Problems in binder design: a helical minibinder against transcription elongation factor GreAB

A single proline, set in a loop beside a strongly acidic sheet, is the most distinctive feature of the site studied here. The target is transcription elongation factor GreAB, and the chain shown may be only one domain of it. Structures and rankings alike are computed here; nobody has measured binding.

Target sequence: MKQKLVRQITARLKQQLHTMNEAAKASTEASTGDEGKAEGKYDTRALEASYLAGAQAEQSKALAHSLHVFENLELDDFSPGDPIGPGALVETELDGEISYYLLTPCAGGISIDYELGELTTLSPEAPLYQNLLERSTGDILDDSGMMILEIS

Starting binder, a minibinder of 93 residues: DLFERIKRLFENIEILLEKLEENPHNPNDRFVLKYLFEKAKRLIEKAKEDGEDPEEVEEFEEELERLEYEFNYLEARYERERRERESEERRRQ

Backbone model:
Amino acid sequence: MKQKLVRQITARLKQQLHTMNEAAKASTEASTGDEGKAEGKYDTRALEASYLAGAQAEQSKALAHSLHVFENLELDDFSPGDPIGPGALVETELDGEISYYLLTPCAGGISIDYELGELTTLSPEAPLYQNLLERSTGDILDDSGMMILEIS
Amino acid sequence: DLFERIKRLFENIEILLEKLEENPHNPNDRFVLKYLFEKAKRLIEKAKEDGEDPEEVEEFEEELERLEYEFNYLEARYERERRERESEERRRQ
Repeated sequence: MKQKLVRQITARLKQQLHTMNEAAKASTEASTGDEGKAEGKYDTRALEASYLAGAQAEQSKALAHSLHVFENLELDDFSPGDPIGPGALVETELDGEISYYLLTPCAGGISIDYELGELTTLSPEAPLYQNLLERSTGDILDDSGMMILEIS
Repeated sequence: DLFERIKRLFENIEILLEKLEENPHNPNDRFVLKYLFEKAKRLIEKAKEDGEDPEEVEEFEEELERLEYEFNYLEARYERERRERESEERRRQ
């Protein structure tokens, strides 16, 4: 079950990487091509395109790293009664809404449709990731009121 | 995969029933249990709709009934003990 989720997220990462690589190519071409020629005394278009291309290249590198991690990722199953740890799939309730979180080593913030709601990946940098660690079924997070319904 | 989800759900219900027996005052455990029972009912119904093995579905229905009986027993015991404590407090005052 969780390996199917890993495959879905991996596919999303592949799509994001492809989109970002295409955007970076376009920005690089704008910074070095005819569109990058100066009109007037100052050439801000080429500089802006160059900065964007560099930022997109860094994002593409991060996506490629995350993709590599996910392609080799095997998530352990959690036993009933286990506290939340890395790799856990967590079902929560807040204000009548069901949400799912997958604690992943990287690539936080990816959302996919899942069962009764939305699943979102959380990386260790996310405050919610840290707040969920070591929680058990039945716990409520003090600052949000989020209740832990099931851990897998 | 649906049967595996139901089995894990029953295991979670059993863990929470043990927690509730040890600490009956925890309203969060009762809320989660009610949620998990409703989820189990939905998953069993989905298994019927998908045409899964009826003998296995019947086993899950029987297990769900057993777990619900245990929950109802714990709730009734908790209510009885709560009323007894309140009655004793009134007599002391």

The proline is P80 of the target, followed by G81. Nearby strands carry the acids E91, E93 and E150 among the hydrophobic residues I98, I140, M147 and L149, and a loop adds E115. The starting binder meets this surface with helix 1 and helix 2. Each round below changes the working design, meaning the best-ranked design so far, and a change is kept only if it is predicted to do better.

1. Problem: E11 and L16 both lie on helix 1 of the starting binder. E11 packs against the target's P80, and L16 against its T137. Is complex formation with the target favoured or disfavoured by E11Q/L16M? Solution: Favoured, by prediction, and the pair is carried forward. Q11 still lies against P80 and M16 against T137, so the contacts hardly explain the gain. Losing a negative charge opposite an acidic target may help, but the two replacements are not separated.

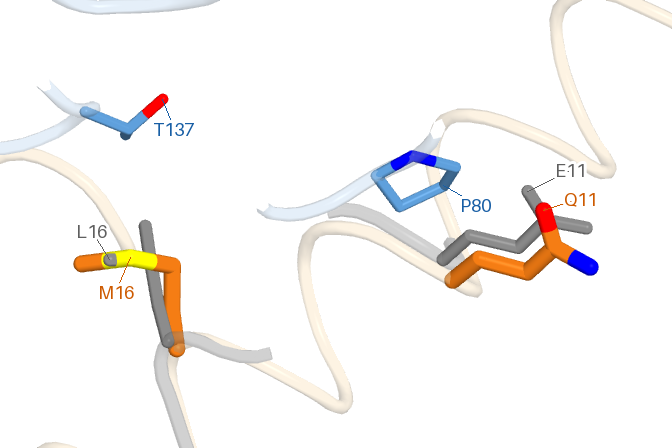
Close-up of L16M and E11Q, with the old side chains gray, the new ones orange and the target's P80 and T137 blue. These views use one predicted model apiece and draw its polar contacts as dashes; some don't hold up in repeat predictions, and the text doesn't count them.

2. Problem: On helix 1 of the working design, R5 forms a salt bridge with the target's E115, while I15 packs on P80. Is binding to the target enhanced by the R5H/I15Y variant? Solution: Yes, enhanced, according to the prediction, and the variant becomes the working design. H5 gives up the salt bridge and rests on the target's M1. Y15 covers both P80 and G81, and K39 of the binder now pairs with E115 as well. A broad aromatic ring probably suits the proline and glycine better than isoleucine does, though R5H arrives in the same step.

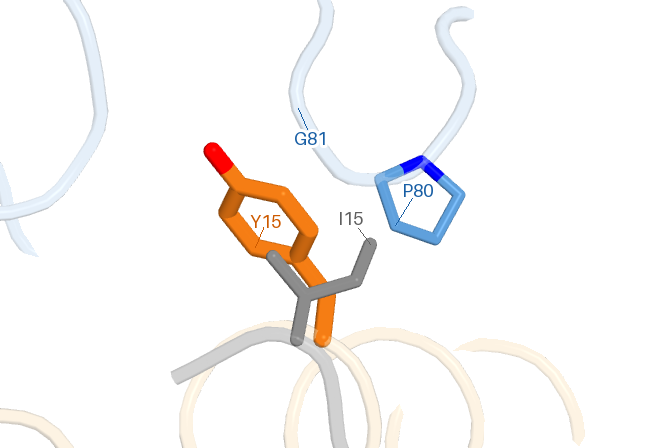
Close-up of I15Y beside the target's P80 and G81.

3. Problem: Four positions change together. L9 on helix 1 only grazes the target's E150, and R42 on helix 2 only grazes L116. N28, on helix 2, packs on I140 and M147; Y35, on the same helix, hydrogen-bonds to E91 and packs on E91, I98 and L149. Briefly: L9F/N28S/Y35M/R42H and binding? Solution: Impairs it, by a large predicted margin, so the working design stands. The modelled complex no longer settles into a trustworthy arrangement, and no new contacts can be read. Methionine lacks the hydroxyl and ring that Y35 offers, a plausible cost, but any of the four could be responsible.

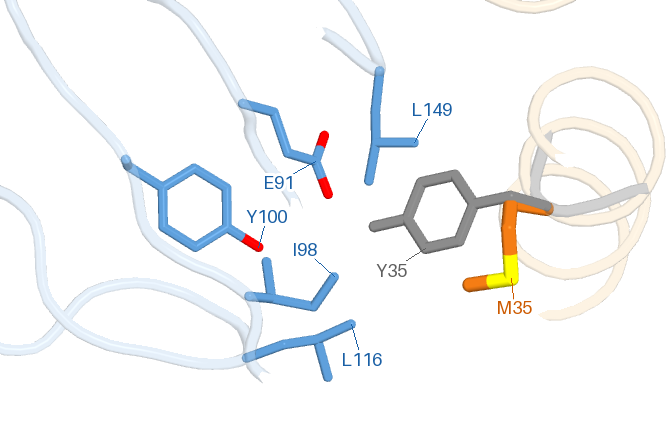
Close-up of Y35M, the variant laid onto the earlier design's pose, near the target's E91, I98, Y100, L116 and L149.

4. Problem: Q11 touches the target's P80 lightly, and N12 hydrogen-bonds to E150; both are on helix 1. On helix 2, K39 forms salt bridges with E91, E115 and E150, while R42 brushes L116. How would binding to the target shift if the binder took on Q11V/N12W/K39N/R42W? Solution: It would likely weaken, and greatly, so nothing is kept. Again the prediction offers no dependable placement. Two positive charges disappear from a binder facing several glutamates, which may be part of the cause; the round cannot apportion it.

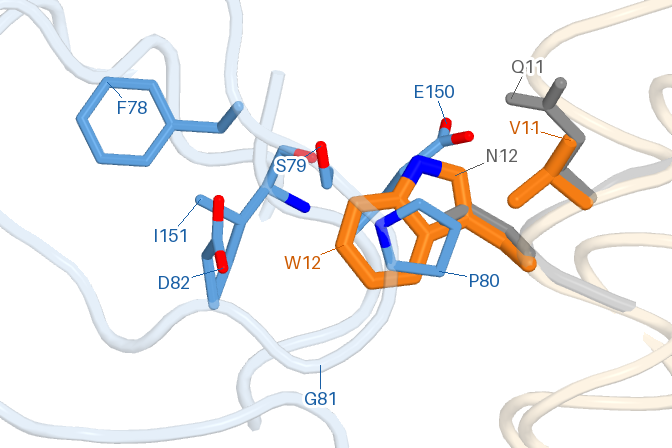
Close-up of N12W and Q11V, the variant laid onto the earlier design's pose, near target residues including P80, G81 and E150.

5. Problem: Two helix 1 positions change. L9 makes only slight contact with the target's E150, and Y15 packs on P80 and G81. Could you kindly advise me whether L9F/Y15L weakens or strengthens the predicted grip of this binder on the target? Solution: Weakens it, severely, in the prediction; the working design is unchanged. The pose is lost once more, leaving no contacts to compare. Leucine is hydrophobic but has no ring to lay over the loop, which may matter. Yet L9F was also present in round 3, where the pose failed too, so it is equally suspect.

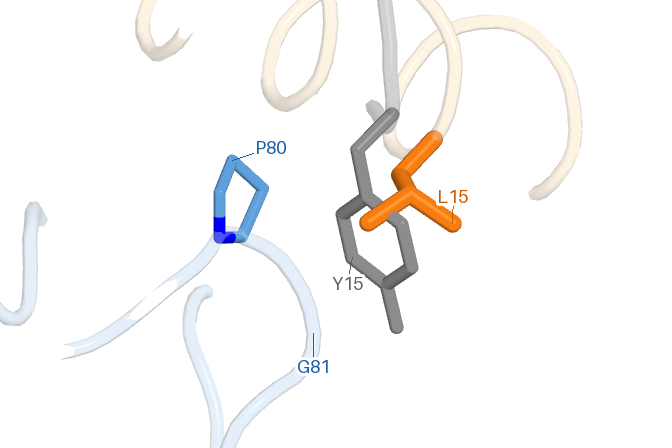
Close-up of Y15L beside the target's P80 and G81.

6. Problem: Y15 on helix 1 packs on the target's P80 and G81, and N28 on helix 2 packs on I140 and M147. Is complex formation with the target favoured or disfavoured by Y15F/N28Q? Solution: Neither; predicted formation is essentially unaffected, and the pair is not carried forward. F15 keeps the contacts with P80 and G81, while Q28 keeps its own and adds G138. The likely inference is that the ring at position 15 matters more than its hydroxyl, although a small loss at one position could be hidden by a small gain at the other.

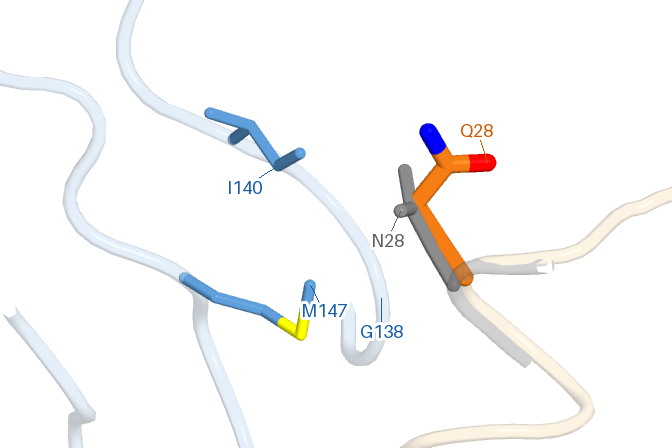
Close-up of N28Q near the target's G138, I140 and M147.

7. Problem: L9 on helix 1 grazes the target's E150. On helix 2, P27 and K46 have no lasting contact, and F31 packs on M147 and L149. Is binding to the target enhanced by the L9T/P27S/F31Y/K46R variant? Solution: Yes, enhanced, in the prediction, and all four replacements enter the working design. The binder shifts on the surface. T9 and S27 touch nothing steadily, R46 skims L116, and Y31 keeps M147 but not L149. H5 now hydrogen-bonds to E91 and packs on E115 and L116, while N12 loses its hydrogen bond to E150. The new place of H5 among acidic residues may account for the gain, but no single replacement can be credited.

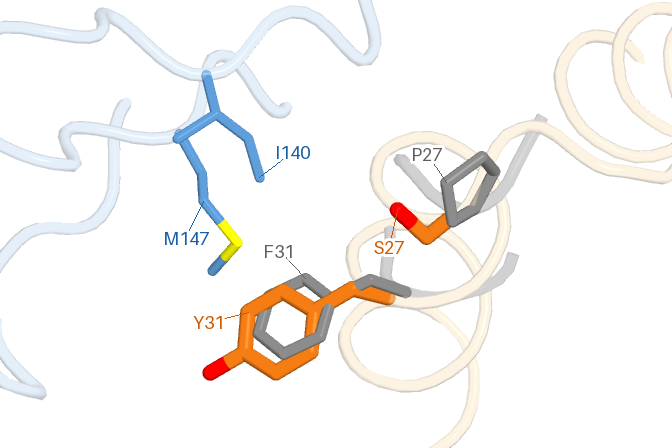
Close-up of F31Y and P27S near the target's I140 and M147, with the old binder laid onto the new pose.

8. Problem: In the working design, Y31 packs on the target's M147 and K39 forms a salt bridge with E91, both from helix 2. Briefly: Y31L/K39R and binding? Solution: Impairs it, with a large predicted drop, so neither is kept. Surprisingly, L31 still packs on M147, and R39 pairs with E91 and E150. The losses lie elsewhere: H5 no longer hydrogen-bonds to E91, N12 leaves E150, and V32 leaves I140. The direct contacts of the new residues do not explain so large a fall.

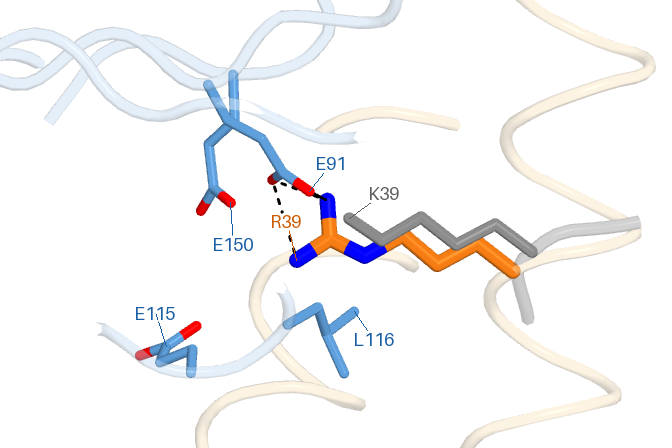
Close-up of K39R near the target's E91, E115, L116 and E150.

9. Problem: Y31 packs on the target's M147 and L36 packs on L149, again from helix 2. How would binding to the target shift if the binder took on Y31H/L36N? Solution: It would likely weaken, plainly though not drastically, and the working design stays. H31 keeps M147 and gains a hydrogen bond to E93; N36 hydrogen-bonds to the backbone of L149. Meanwhile H5 leaves E91, E115 and L116 for M1. A polar asparagine probably suits hydrophobic L149 less well than leucine does, though Y31H may share the cost.

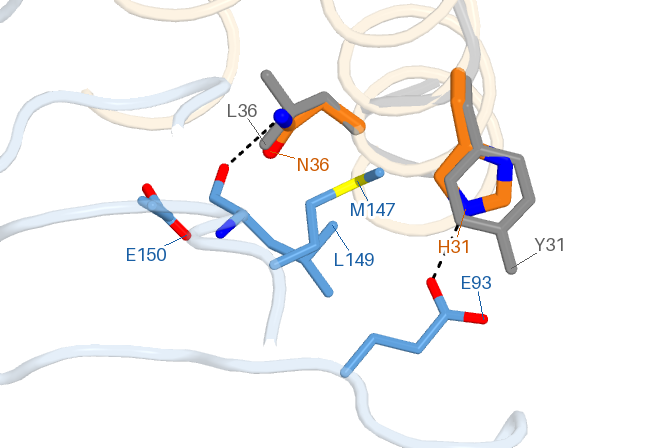
Close-up of Y31H and L36N near the target's E93, M147, L149 and E150, with the old binder laid onto the new pose.

10. Problem: N12 on helix 1 packs on the target's E150, and Y31 on helix 2 packs on M147. Could you kindly advise me whether N12T/Y31H weakens or strengthens the predicted grip of this binder on the target? Solution: Weakens it, by a plain margin, and the pair is dropped. T12 packs on E150 and hydrogen-bonds to it, and H31 reaches E93 while holding M147. But the pose shifts: H5 loses E91 and L116, and R8 loses its salt bridge with E115. Those lost polar and charged contacts may outweigh the local gains.

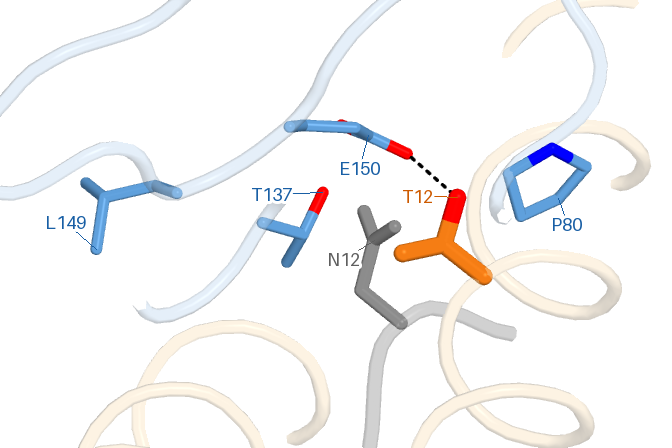
Close-up of N12T near the target's P80, T137, L149 and E150.

11. Problem: H5 hydrogen-bonds to the target's E91 and packs on E115 and L116, and N12 packs on E150; both are on helix 1. E58 and E84, on helix 3, touch nothing steadily. Is complex formation with the target favoured or disfavoured by H5E/N12E/E58R/E84I? Solution: Disfavoured, strongly, by prediction, so the working design remains. E5 now sits close to E115 and E12 close to E150, while R8 loses its salt bridges with both acids. Repulsion between like charges is the likely reason; R58 and I84 still make no steady contact.

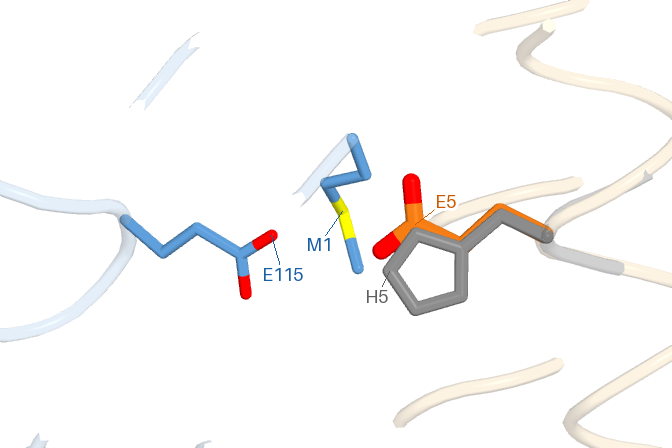
Close-up of H5E near the target's M1 and E115, with the old binder laid onto the new pose.

12. Problem: H5 touches the target's E91, E115 and L116, and V32 on helix 2 packs on G138, I140 and M147. Is binding to the target enhanced by the H5N/V32T variant? Solution: No, much diminished, in the prediction, and neither is kept. N5 hydrogen-bonds to E115 but leaves E91, and T32 packs on G138 and L149 without I140 or M147. R8 also loses its salt bridges with E115 and E150. Threonine is more polar than valine and probably suits this hydrophobic patch less, but H5N clouds the comparison.

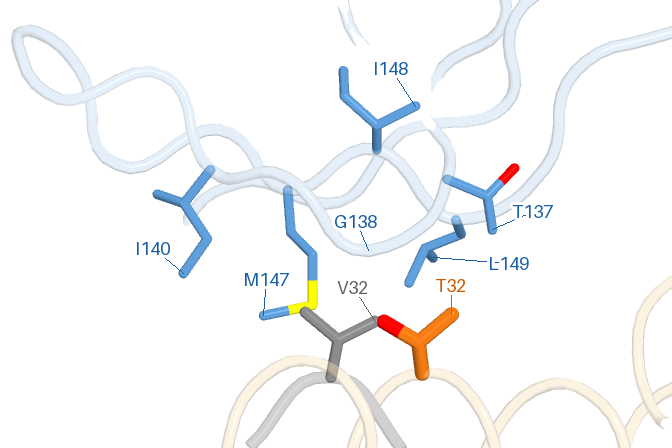
Close-up of V32T near target residues including G138, I140, M147 and L149.

13. Problem: R8 on helix 1 forms salt bridges with the target's E115 and E150, and Y35 on helix 2 packs on E93, M147 and L149. Briefly: R8K/Y35H and binding? Solution: Impairs it, plainly, by prediction, so the working design holds. K8 hydrogen-bonds to the backbone of F78 instead of pairing with the two acids. H35 hydrogen-bonds to E91 and packs on it and L149. H5 gives up E91, E115 and L116. Losing the salt bridges of R8 is a likely cost, with Y35H a possible partner in it.

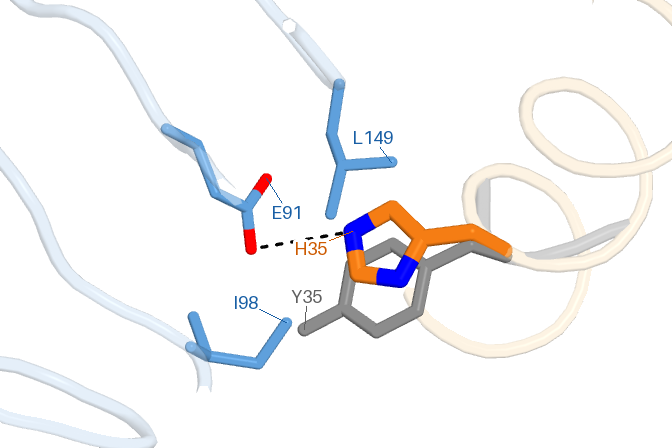
Close-up of Y35H near the target's E91, I98 and L149, with the old binder laid onto the new pose.

14. Problem: R8 again starts with its salt bridges to the target's E115 and E150, and Q11, also on helix 1, barely meets P80. How would binding to the target shift if the binder took on R8K/Q11R? Solution: It would likely weaken, and by a wide margin; nothing is carried forward. K8 hydrogen-bonds to the backbone of I151 and packs on S152, R11 still only skims P80, and H5 loses its acidic neighbours. Lysine keeps the positive charge but not the salt bridges, so charge alone seems insufficient at position 8.

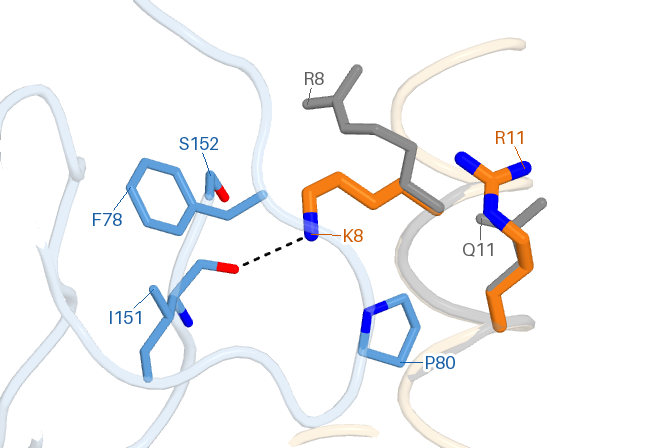
Close-up of R8K and Q11R near the target's F78, P80, I151 and S152, with the old binder laid onto the new pose.

15. Problem: R8 pairs with the target's E115 and E150, and Y31 packs on M147. Could you kindly advise me whether R8E/Y31I weakens or strengthens the predicted grip of this binder on the target? Solution: Weakens it, severely, in the prediction, and the working design stays. E8 merely brushes M1, while I31 still packs on M147. N12 gains a hydrogen bond to E150, but H5 loses E91 and L116. Reversing the charge at position 8, opposite two glutamates, is the likeliest cause, though Y31I may contribute.

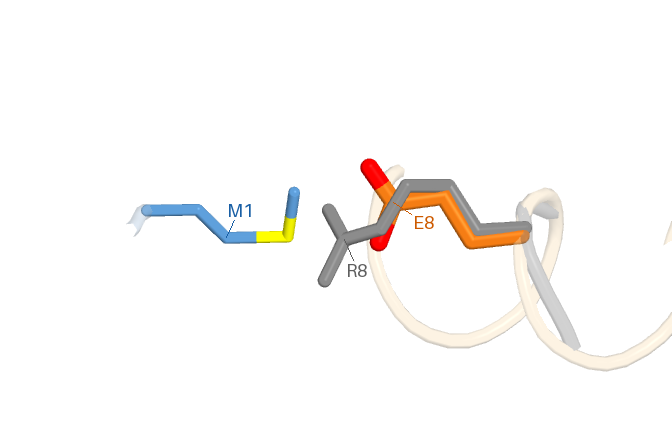
Close-up of R8E near the target's M1, with the old binder laid onto the new pose.

16. Problem: On helix 2, V32 packs on the target's G138, I140 and M147, and L36 packs on L149. Is complex formation with the target favoured or disfavoured by V32L/L36A? Solution: Disfavoured, by a large predicted margin, so both are set aside. L32 touches T137, G138, M147 and L149 but not I140, and A36 makes no steady contact. H5 loses E91 and L116, and R8 loses E115. Alanine is probably too small to replace leucine against L149, though V32L may add to the damage.

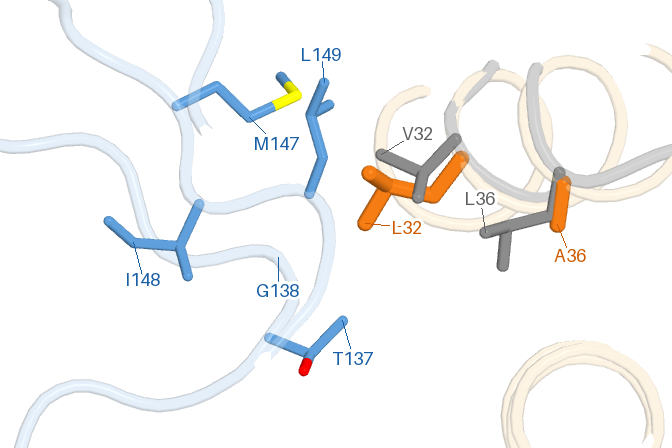
Close-up of V32L and L36A near target residues including G138, M147 and L149, with the old binder laid onto the new pose.

17. Problem: M16 on helix 1 packs on the target's T137 and G138, and L36 on helix 2 packs on L149. Is binding to the target enhanced by the M16W/L36F variant? Solution: No, greatly diminished, by prediction, and the working design is kept. W16 holds T137 but not G138, and F36 packs on E150 rather than L149. The pose shifts, taking H5 from E91 and R8 from E115. The added bulk probably fits poorly, but at which position is unclear.

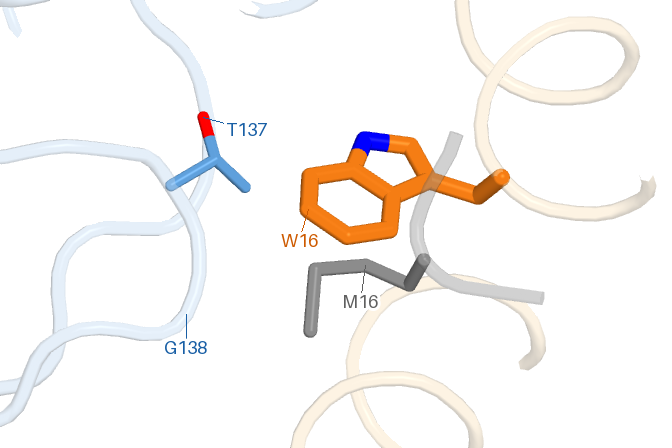
Close-up of M16W near the target's T137 and G138.

The best design overall is the one reached in round 7, carrying R5H, L9T, E11Q, I15Y, L16M, P27S, F31Y and K46R. It is predicted to be far better than the starting binder, with a confidently modelled interface.

Final binder sequence: DLFEHIKRTFQNIEYMLEKLEENPHNSNDRYVLKYLFEKAKRLIERAKEDGEDPEEVEEFEEELERLEYEFNYLEARYERERRERESEERRRQ

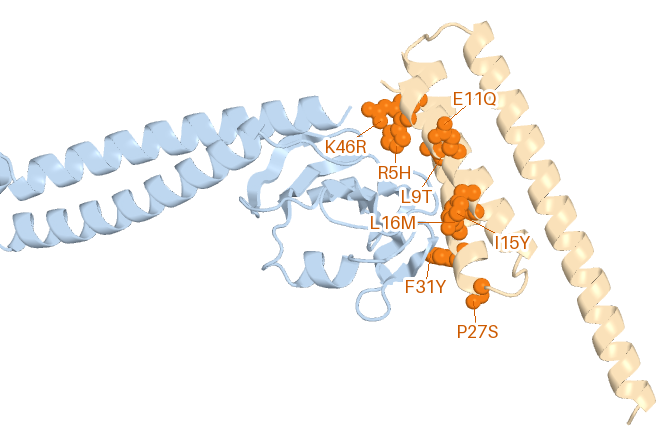
The whole final complex, target pale blue and binder pale orange, with the side chains that differ from the start as orange spheres.

What does this target want from a binder? For its acids, the predictions favor R8, paired with E115 and E150, and K39, paired with E91. Lysine or glutamate at position 8 ranks lower each time, always with a partner replacement. H5 sits well beside E91 and E115; glutamate and asparagine there fall in mixed rounds.

For the loop, an aromatic residue at position 15 looks best: tyrosine and phenylalanine rank alike, while leucine fails alongside L9F. M16 suits T137 and G138, and tryptophan is doubtful. On helix 2, the predictions favor V32 and L36 against the hydrophobic strand residues, with Y31 and Y35 beside them. Every replacement tried at these four positions after round 7 ranks lower, though never alone. N28 tolerates glutamine.

What the predictions advise against is negative charge facing the glutamates, a polar or shortened side chain in place of L36, and extra bulk at positions 16 and 36. They also suggest caution with L9F, present in two rounds that lost their pose. A new contact is not enough by itself: several rounds gain one locally while H5 or R8 loses its acids.